# Substitutions in a nanobody against a bacterial DUF1905 protein

The target is a bacterial DUF1905 domain-containing protein, and the binder is a nanobody. Nothing here is measured in a lab: every structure and every outcome is a computed prediction.

Target sequence: MVVVFDGELWIWAARRADSWTFVSLPVEVSEEIRDLAGGLRRGFGSLRVRVTIGGSTWTTSIFPDRTRGSYVLPVKRAVRNAEALAAGDIATVTVELLDF

Starting nanobody: QLQLVESGGGLVQPGGSLRLSCEASGFTSGILPMYWYRQAPGKQRELVAFILFSGSKEYADSVKGRFTISRDNAKNTVYLQMNSLRPEDTAIYYCVTRDFDSDDDPKYWGKGTPVTVSS

Folding the sequences together gives this model.
Amino acid sequence: MVVVFDGELWIWAARRADSWTFVSLPVEVSEEIRDLAGGLRRGFGSLRVRVTIGGSTWTTSIFPDRTRGSYVLPVKRAVRNAEALAAGDIATVTVELLDF
Amino acid sequence: QLQLVESGGGLVQPGGSLRLSCEASGFTSGILPMYWYRQAPGKQRELVAFILFSGSKEYADSVKGRFTISRDNAKNTVYLQMNSLRPEDTAIYYCVTRDFDSDDDPKYWGKGTPVTVSS
Repeated sequence: MVVVFDGELWIWAARRADSWTFVSLPVEVSEEIRDLAGGLRRGFGSLRVRVTIGGSTWTTSIFPDRTRGSYVLPVKRAVRNAEALAAGDIATVTVELLDF
Repeated sequence: QLQLVESGGGLVQPGGSLRLSCEASGFTSGILPMYWYRQAPGKQRELVAFILFSGSKEYADSVKGRFTISRDNAKNTVYLQMNSLRPEDTAIYYCVTRDFDSDDDPKYWGKGTPVTVSS
């Protein structure tokens, strides 16, 4: 399963500069992913993904965020630096699920 | 250098309690996701509980209602409060985290802390 979306970068713990930076997957896409993962015996909810933003491609995991009803994707510092992205910016994100 | 140090393991009678701690050091990124695994003699490692950066918590069915995971975000320390311990909880308990700033999100494992539940 491969999805493409525009997402805003945001910071989880607003009180620190070293906090994790994330993009949220769209709610509808997150619902489809949850339904697909529910058929798998991976009981703790994170999923391996390959991500592309601009010229950067890397592997990571997406995590459920029950408050937002979506999966969230960490955007590591090396990618943010390479793509000149910061919290508040919008990126075009391609996500490929690896464990299906 | 990246390290996870578990403590709080030991011998306890059935029905007793222990509190495990895991301190993460050498990580430069924010709040870490923290996982507790255990491995009983002759068995595969199993995931026991985790707490995500969001504070979301999950437990294996075998420990739900008896174990509680919590975190001190200021210290990058996670705790596992284990109540109503049973002989089947005997295992080496491992603390695990992941580094999302590195390629491939490597897992880092502590050395483990042994827990024995026996009369």

Residues are numbered sequentially along each chain, not by an antibody scheme.

In the starting model, all three binding loops meet the target. In CDR1, Ser29 rests against target Trp20. In CDR2, Phe53 lies among target Trp12, Trp20 and Phe22, Phe50 leans on target Phe44, and Glu58 forms a salt bridge with target Arg66. CDR3 sets Phe100 against target Trp20, Phe63 and Pro74, while its Asp101 and Asp103 pair with target Arg77 and Lys76, respectively. This design is the first running best, and each step makes one substitution in the running best of the moment.

## Step 1: Lysine in place of Phe50

Versus the running best, the design with lysine in place of Phe50 is predicted to bind worse. The original ring lies against target Phe44, whereas the variant cannot be placed reliably, so its contacts are unknown. Trading an aromatic surface for a flexible, charged chain plausibly removes useful packing. Phe50 stays.

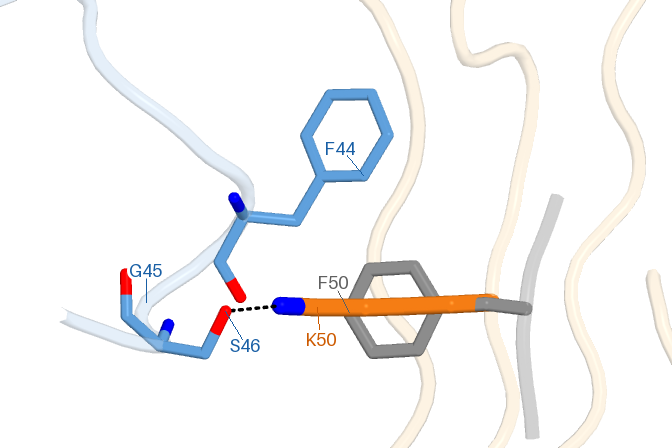
Lysine in place of binder Phe50, with the old side chain gray, the new one orange, and target Phe44, Gly45 and Ser46 blue. Only one of the repeated predictions is pictured each time, with dashes for its possible hydrogen bonds; the text goes by what most predictions agree on, which may be fewer bonds.

## Step 2: Glutamine in place of Asp104

Introduced into CDR3, glutamine in place of Asp104 is a neutral change for predicted binding. The aspartate hydrogen-bonds to target Thr59 and, through its backbone, to target Arg48. Glutamine finds no lasting partner, and neighboring binder Asp105 loses contacts with target Thr60 and Ser61. These interactions seem to contribute little, but with no gain, Asp104 stays.

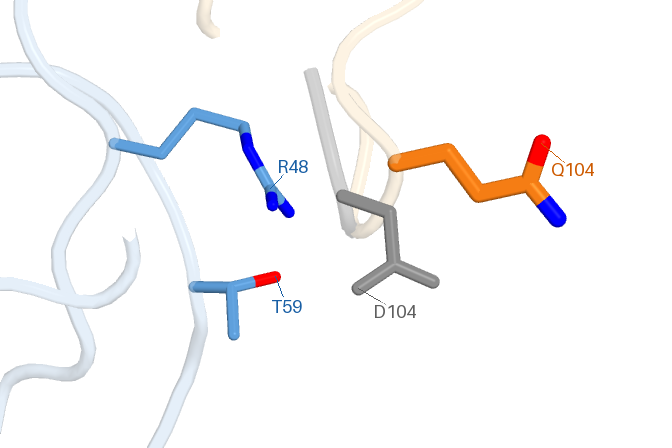
Glutamine in place of binder Asp104, with target Arg48 and Thr59.

## Step 3: Leucine in place of Phe53

Leucine in place of Phe53, in CDR2 of the running best, leaves modelled binding where it was. Both residues nestle against target Trp12, Trp20 and Phe22 and make a backbone hydrogen bond to Trp12. Elsewhere, binder Asp101 gains contacts with target Trp20 and Arg80. A sizeable hydrophobic side chain appears sufficient here, with or without a ring. Phe53 is retained.

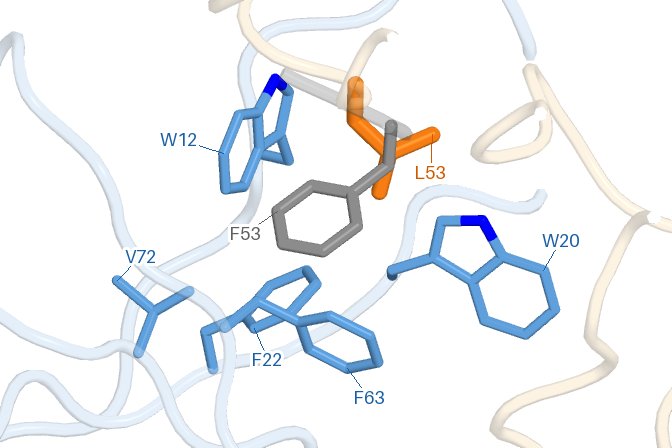
Leucine in place of binder Phe53, with target Trp12, Trp20, Phe22 and Phe63.

## Step 4: Arginine in place of Ser29

When you put arginine in place of Ser29 in CDR1, predicted affinity rises. Serine touches only target Trp20. Arginine keeps that contact and reaches target Asp18, lying against it and forming a salt bridge. Nearby, binder Gly30 gains a backbone hydrogen bond to target Trp20, and binder Leu32 settles against target Trp12 and Trp20.

There are apparent costs: the new positive charge sits near target Arg77, which also loses its salt bridge and hydrogen bond with binder Asp101. The closer fit of CDR1 seems to outweigh them, and Arg29 is carried forward.

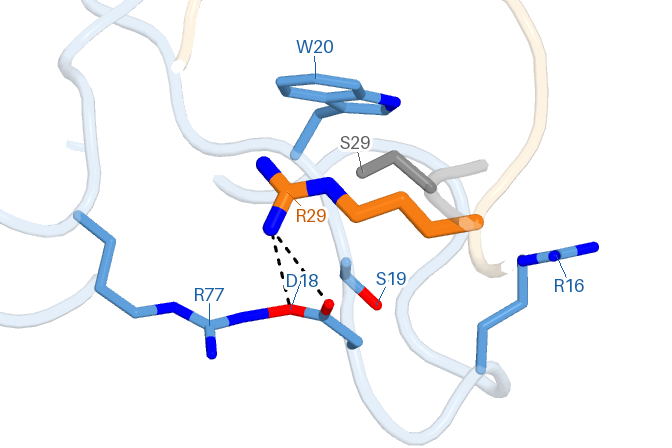
Arginine in place of binder Ser29, with the old binder laid onto the new pose beside target Asp18, Ser19, Trp20 and Arg77.

## Step 5: Isoleucine in place of Leu32

With isoleucine in place of Leu32, computed affinity goes up. This CDR1 leucine contacts target Trp12, Trp20 and Phe22, and isoleucine exchanges the Trp12 contact for one with target Phe63. The two side chains are the same size but branch at different carbons, so the gain probably reflects a better fit among the rings. Ile32 joins Arg29 in the running best.

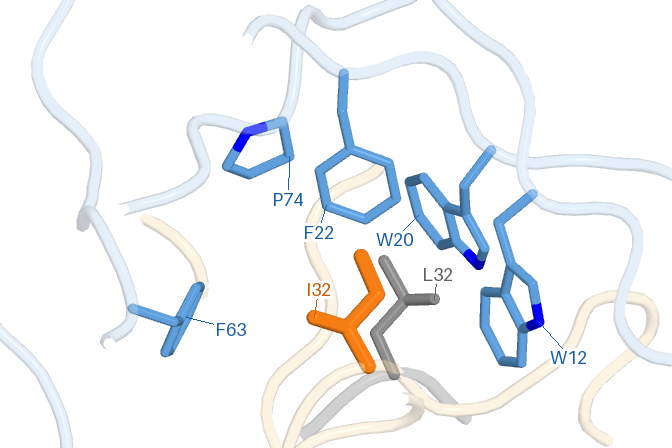
Isoleucine in place of binder Leu32, with target Trp12, Trp20, Phe22 and Phe63.

## Step 6: Glycine in place of Tyr35

The affinity of the variant with glycine in place of Tyr35 is predicted to sink far below the running best. The tyrosine, at the end of CDR1, lies against target Gly45, while glycine only grazes target Phe44. The nanobody shifts, and although some new contacts form, its Ile32 leaves target Phe22 and Phe63. The tyrosine's bulk may brace the binder against this target loop, and glycine may also loosen the backbone. Tyr35 stays.

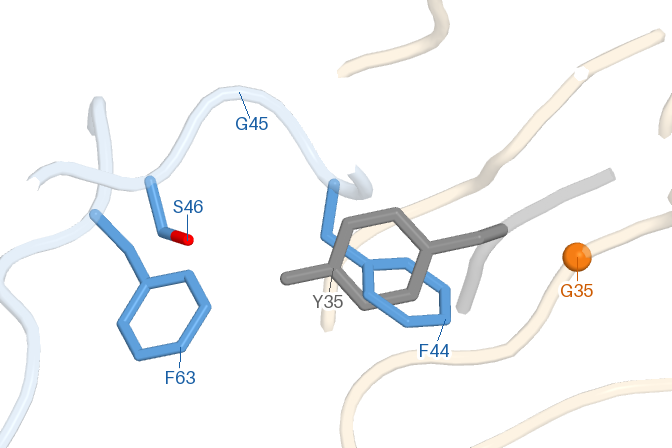
Glycine in place of binder Tyr35, with target Phe44, Gly45, Ser46 and Phe63.

## Step 7: Proline in place of Phe100

Compared with the running best, the design with proline in place of Phe100 is expected to bind better. Proline meets the same target residues as phenylalanine: Trp20, Phe63 and Pro74. Elsewhere, binder Glu58 gains packing against target Pro64, binder Asp105 moves a hydrogen bond from target Thr60 to Ser61, and binder Arg98 approaches the like-charged target Arg48.

These contacts do not clearly explain the gain. Proline restricts the backbone and may hold CDR3 in a suitable shape. Pro100 is carried forward with Arg29 and Ile32.

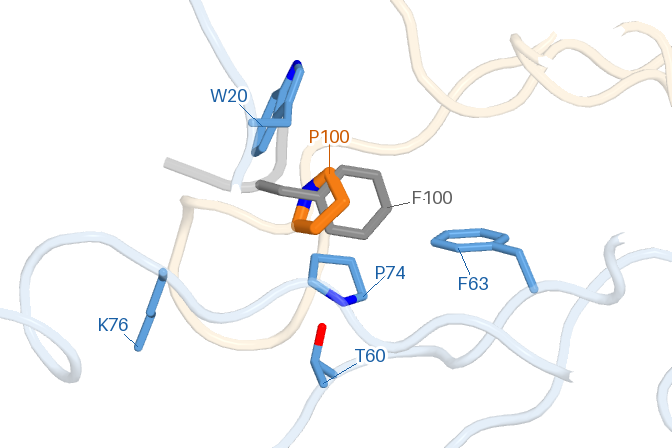
Proline in place of binder Phe100, with target Trp20, Phe63 and Pro74.

## Step 8: Isoleucine in place of Phe50

Introduced into this binder, isoleucine in place of Phe50 is a large setback for predicted binding. By now the ring rests on target Gly45, Phe63 and Pro64, whereas isoleucine merely brushes target Phe44. Binder Ile32 also loses target Phe22 and Phe63. Since lysine also fared worse here, the position seems to need the ring's broad, flat shape as well as its hydrophobicity. Phe50 stays.

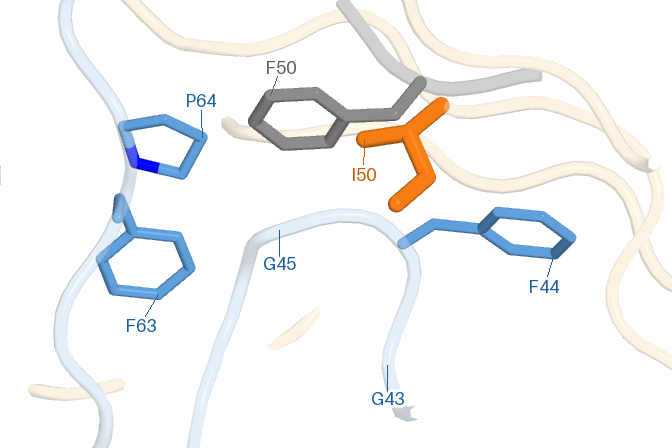
Isoleucine in place of binder Phe50, with target Phe44, Gly45, Phe63 and Pro64.

## Step 9: Glutamate in place of Asp101

Glutamate in place of Asp101, in CDR3 of the running best, shifts predicted binding sharply for the worse. Aspartate sits against target Trp20. Glutamate keeps this contact and adds packing with target Lys76, a hydrogen bond to the backbone of target Arg77 and a salt bridge with target Arg80.

However, binder Arg29 and Gly30 lose their hydrogen bonds to target Ser19 and Trp20, and binder Ile32 leaves target Phe22. The longer side chain may win its new partners at the expense of CDR1, a reason to inspect the whole interface after any substitution. Asp101 stays.

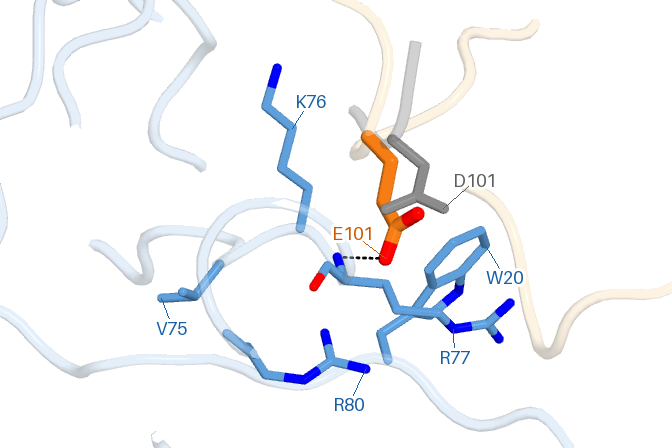
Glutamate in place of binder Asp101, with target Trp20, Lys76, Arg77 and Arg80.

## Step 10: Asparagine in place of Ser54

When you put asparagine in place of Ser54 in CDR2, computed affinity holds. Serine hydrogen-bonds to target Asp65, and asparagine bonds to target Thr67 as well. Polar groups give up bonds with water to pair with each other, which may explain the lack of benefit. Ser54 is retained.

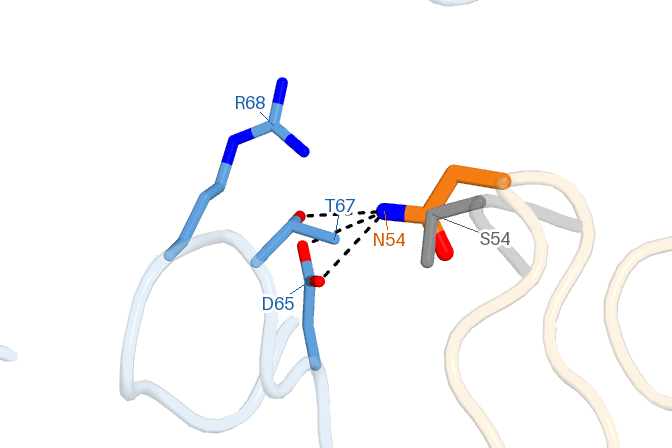
Asparagine in place of binder Ser54, with target Asp65, Thr67 and Arg68.

## Step 11: Arginine in place of Thr28

With arginine in place of Thr28, predicted affinity holds steady. This CDR1 threonine only skims target Asp18, and arginine makes similarly faint contact with target Arg15 and Asp18. Unlike neighboring position 29, this site seems too peripheral for arginine to help. Thr28 stays.

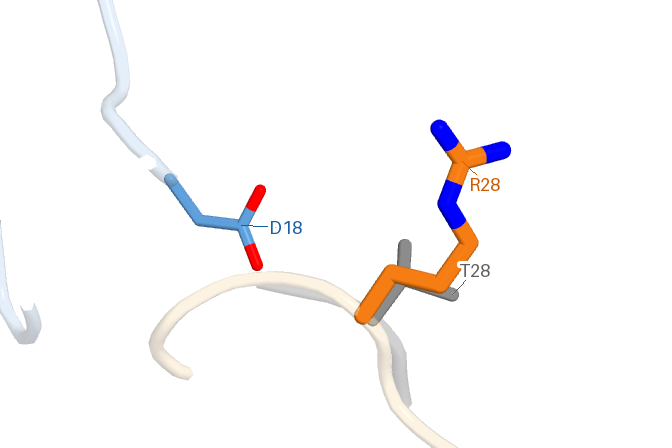
Arginine in place of binder Thr28, with target Asp18.

## Step 12: Glutamate in place of Phe50

The affinity of the variant with glutamate in place of Phe50 is expected to fall far below the running best. Glutamate lies against target Phe44 and gives up the ring's contacts with target Gly45, Phe63 and Pro64. The nanobody moves, and its Arg29 no longer rests on target Asp18. Positive, aliphatic and negative replacements have all fared worse, pointing to loss of the ring as the shared cause. Phe50 stays.

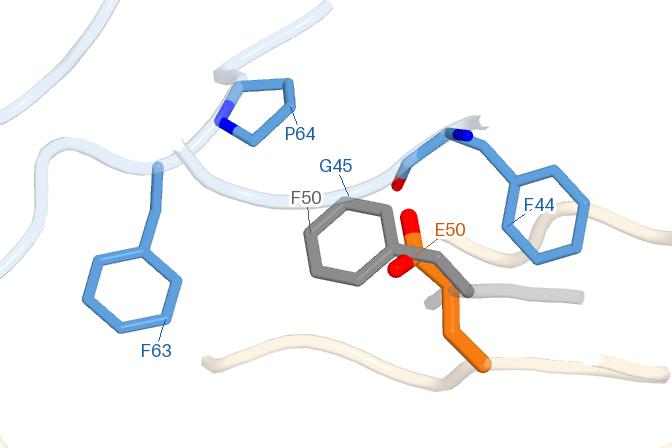
Glutamate in place of binder Phe50, with target Phe44, Gly45, Phe63 and Pro64.

## Step 13: Tyrosine in place of Arg29

Versus the running best, the design with tyrosine in place of Arg29 is modelled to bind worse. At this stage arginine lies along target Asp18 and Trp20 and hydrogen-bonds to the backbone of target Ser19. Tyrosine removes the like charge near target Arg77 but keeps only the Trp20 contact, much like the original serine. Engaging the target's Asp18 and Ser19 loop therefore appears to be arginine's advantage. Arg29 stays.

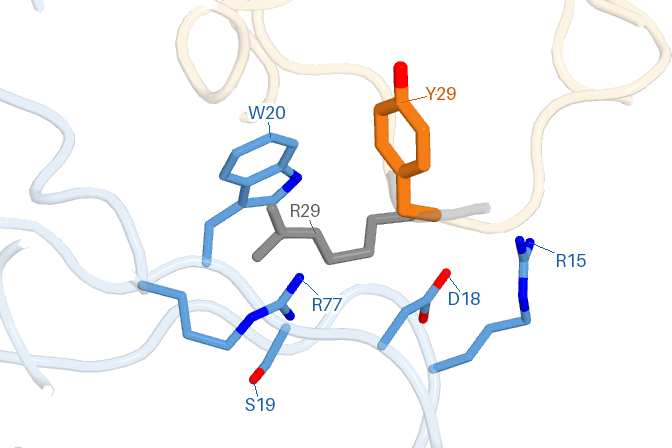
Tyrosine in place of binder Arg29, with target Asp18, Ser19, Trp20 and Arg77.

## Step 14: Lysine in place of Glu58

Introduced into CDR2, lysine in place of Glu58 is a major setback for predicted binding. Glutamate fits against target Phe44 and Pro64, hydrogen-bonds to the backbone of target Gly45 and pairs with target Arg66. The variant yields no dependable arrangement to inspect, but reversing the charge would plausibly turn attraction to that arginine into repulsion. Glu58 stays.

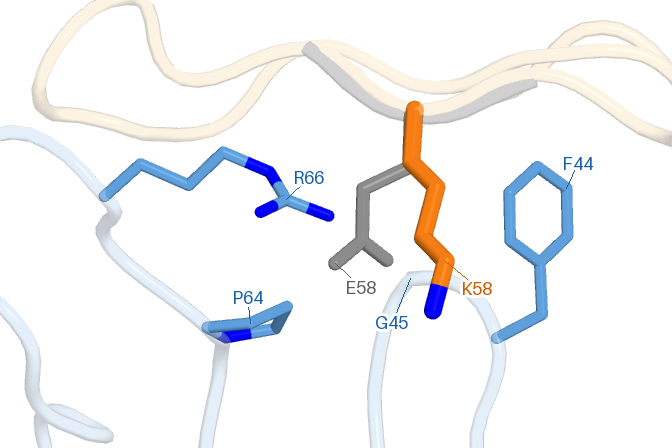
Lysine in place of binder Glu58, with the variant laid onto the earlier design's pose beside target Phe44, Gly45, Pro64 and Arg66.

## Step 15: Tyrosine in place of Lys57

Tyrosine in place of Lys57, in CDR2 of the running best, leaves computed binding about where it was. Lysine hardly reaches target Arg66, while tyrosine rests against it. Binder Asp104 gains a salt bridge with target Arg48, but binder Tyr35 and Glu58 lose packing with target Gly45 and Pro64, respectively. The gains and losses may cancel, and Lys57 is retained.

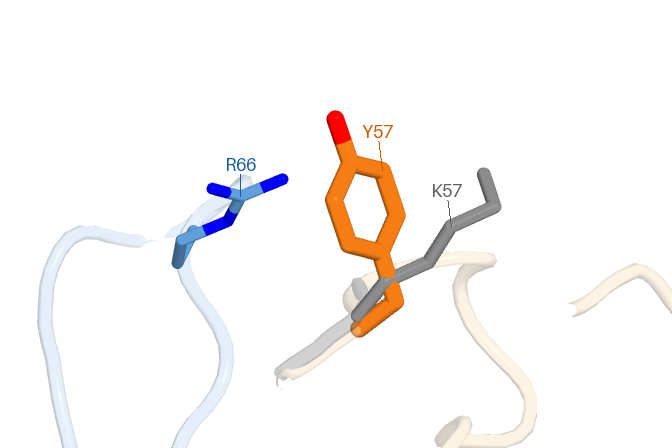
Tyrosine in place of binder Lys57, with target Arg66.

## Step 16: Tryptophan in place of Glu58

When you put tryptophan in place of Glu58, predicted affinity falls steeply. As with lysine, the variant's position on the target is uncertain. Tryptophan is uncharged, so repulsion alone cannot explain both results. More likely, neither residue can reproduce glutamate's salt bridge with target Arg66 and hydrogen bond to target Gly45. Glu58 stays.

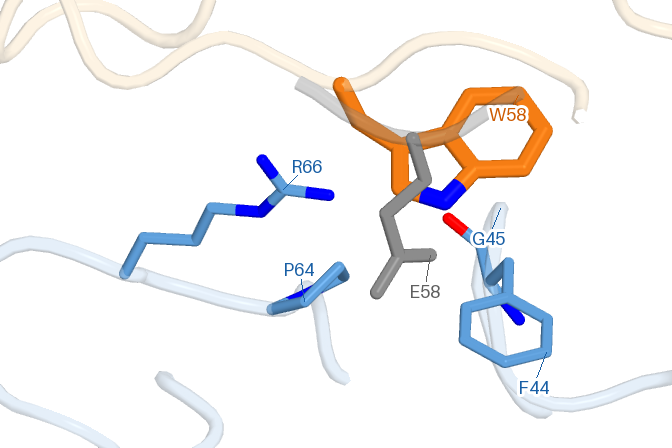
Tryptophan in place of binder Glu58, with target Phe44, Gly45, Pro64 and Arg66.

## Step 17: Alanine in place of Arg98

With alanine in place of Arg98, modelled affinity stays level. This CDR3 arginine touches target Phe63 but sits near the positive target Arg48, and alanine makes no persistent contact. Binder Ile32 picks up target Trp12, while binder Tyr35 loses target Gly45. Relief from repulsion may offset the lost packing. Arg98 is retained.

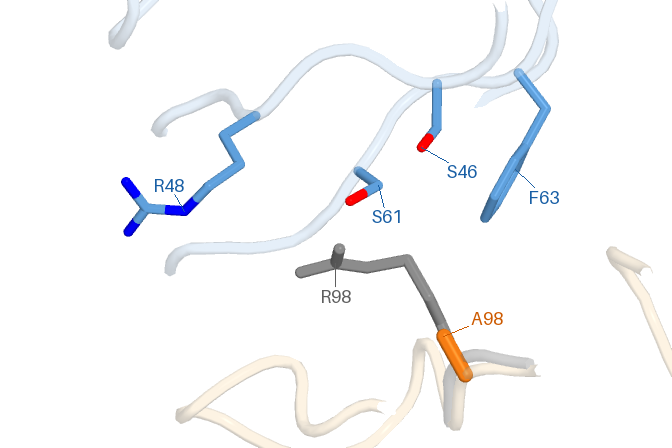
Alanine in place of binder Arg98, with target Ser46, Arg48, Ser61 and Phe63.

## The final design

The overall best carries arginine in place of Ser29, isoleucine in place of Leu32 and proline in place of Phe100. It is predicted to bind far better than the start, and its interface is modelled with confidence.

Final nanobody: QLQLVESGGGLVQPGGSLRLSCEASGFTRGIIPMYWYRQAPGKQRELVAFILFSGSKEYADSVKGRFTISRDNAKNTVYLQMNSLRPEDTAIYYCVTRDPDSDDDPKYWGKGTPVTVSS

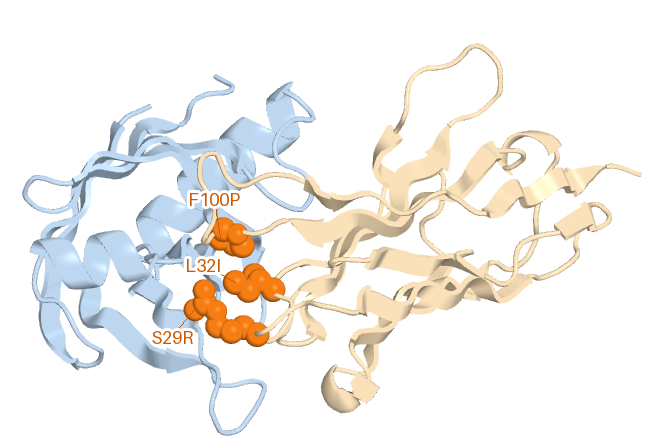
The whole final complex, with the target pale blue, the binder pale orange, and binder Arg29, Ile32 and Pro100 as orange spheres.

## What this target wants from a binder

The predictions favor well-fitted hydrophobic side chains on the target's aromatic surface of Trp12, Trp20, Phe22 and Phe63: isoleucine at binder position 32, proline at 100, and phenylalanine or leucine at 53. Beside that surface, they favor arginine at binder position 29, reaching target Asp18 and Ser19.

Around target Phe44, Gly45, Pro64 and Arg66, they favor keeping the rings of binder Tyr35 and Phe50 and the acidic side chain of binder Glu58. The changes to avoid are removing either ring, making position 58 positive or bulky, and lengthening binder Asp101 to glutamate.

Binder positions 28, 54, 57, 98 and 104 each tolerate the one substitution tried, without predicted gain. Extra contacts alone are a poor guide, especially when they come with a looser fit of CDR1 against the target's aromatic surface.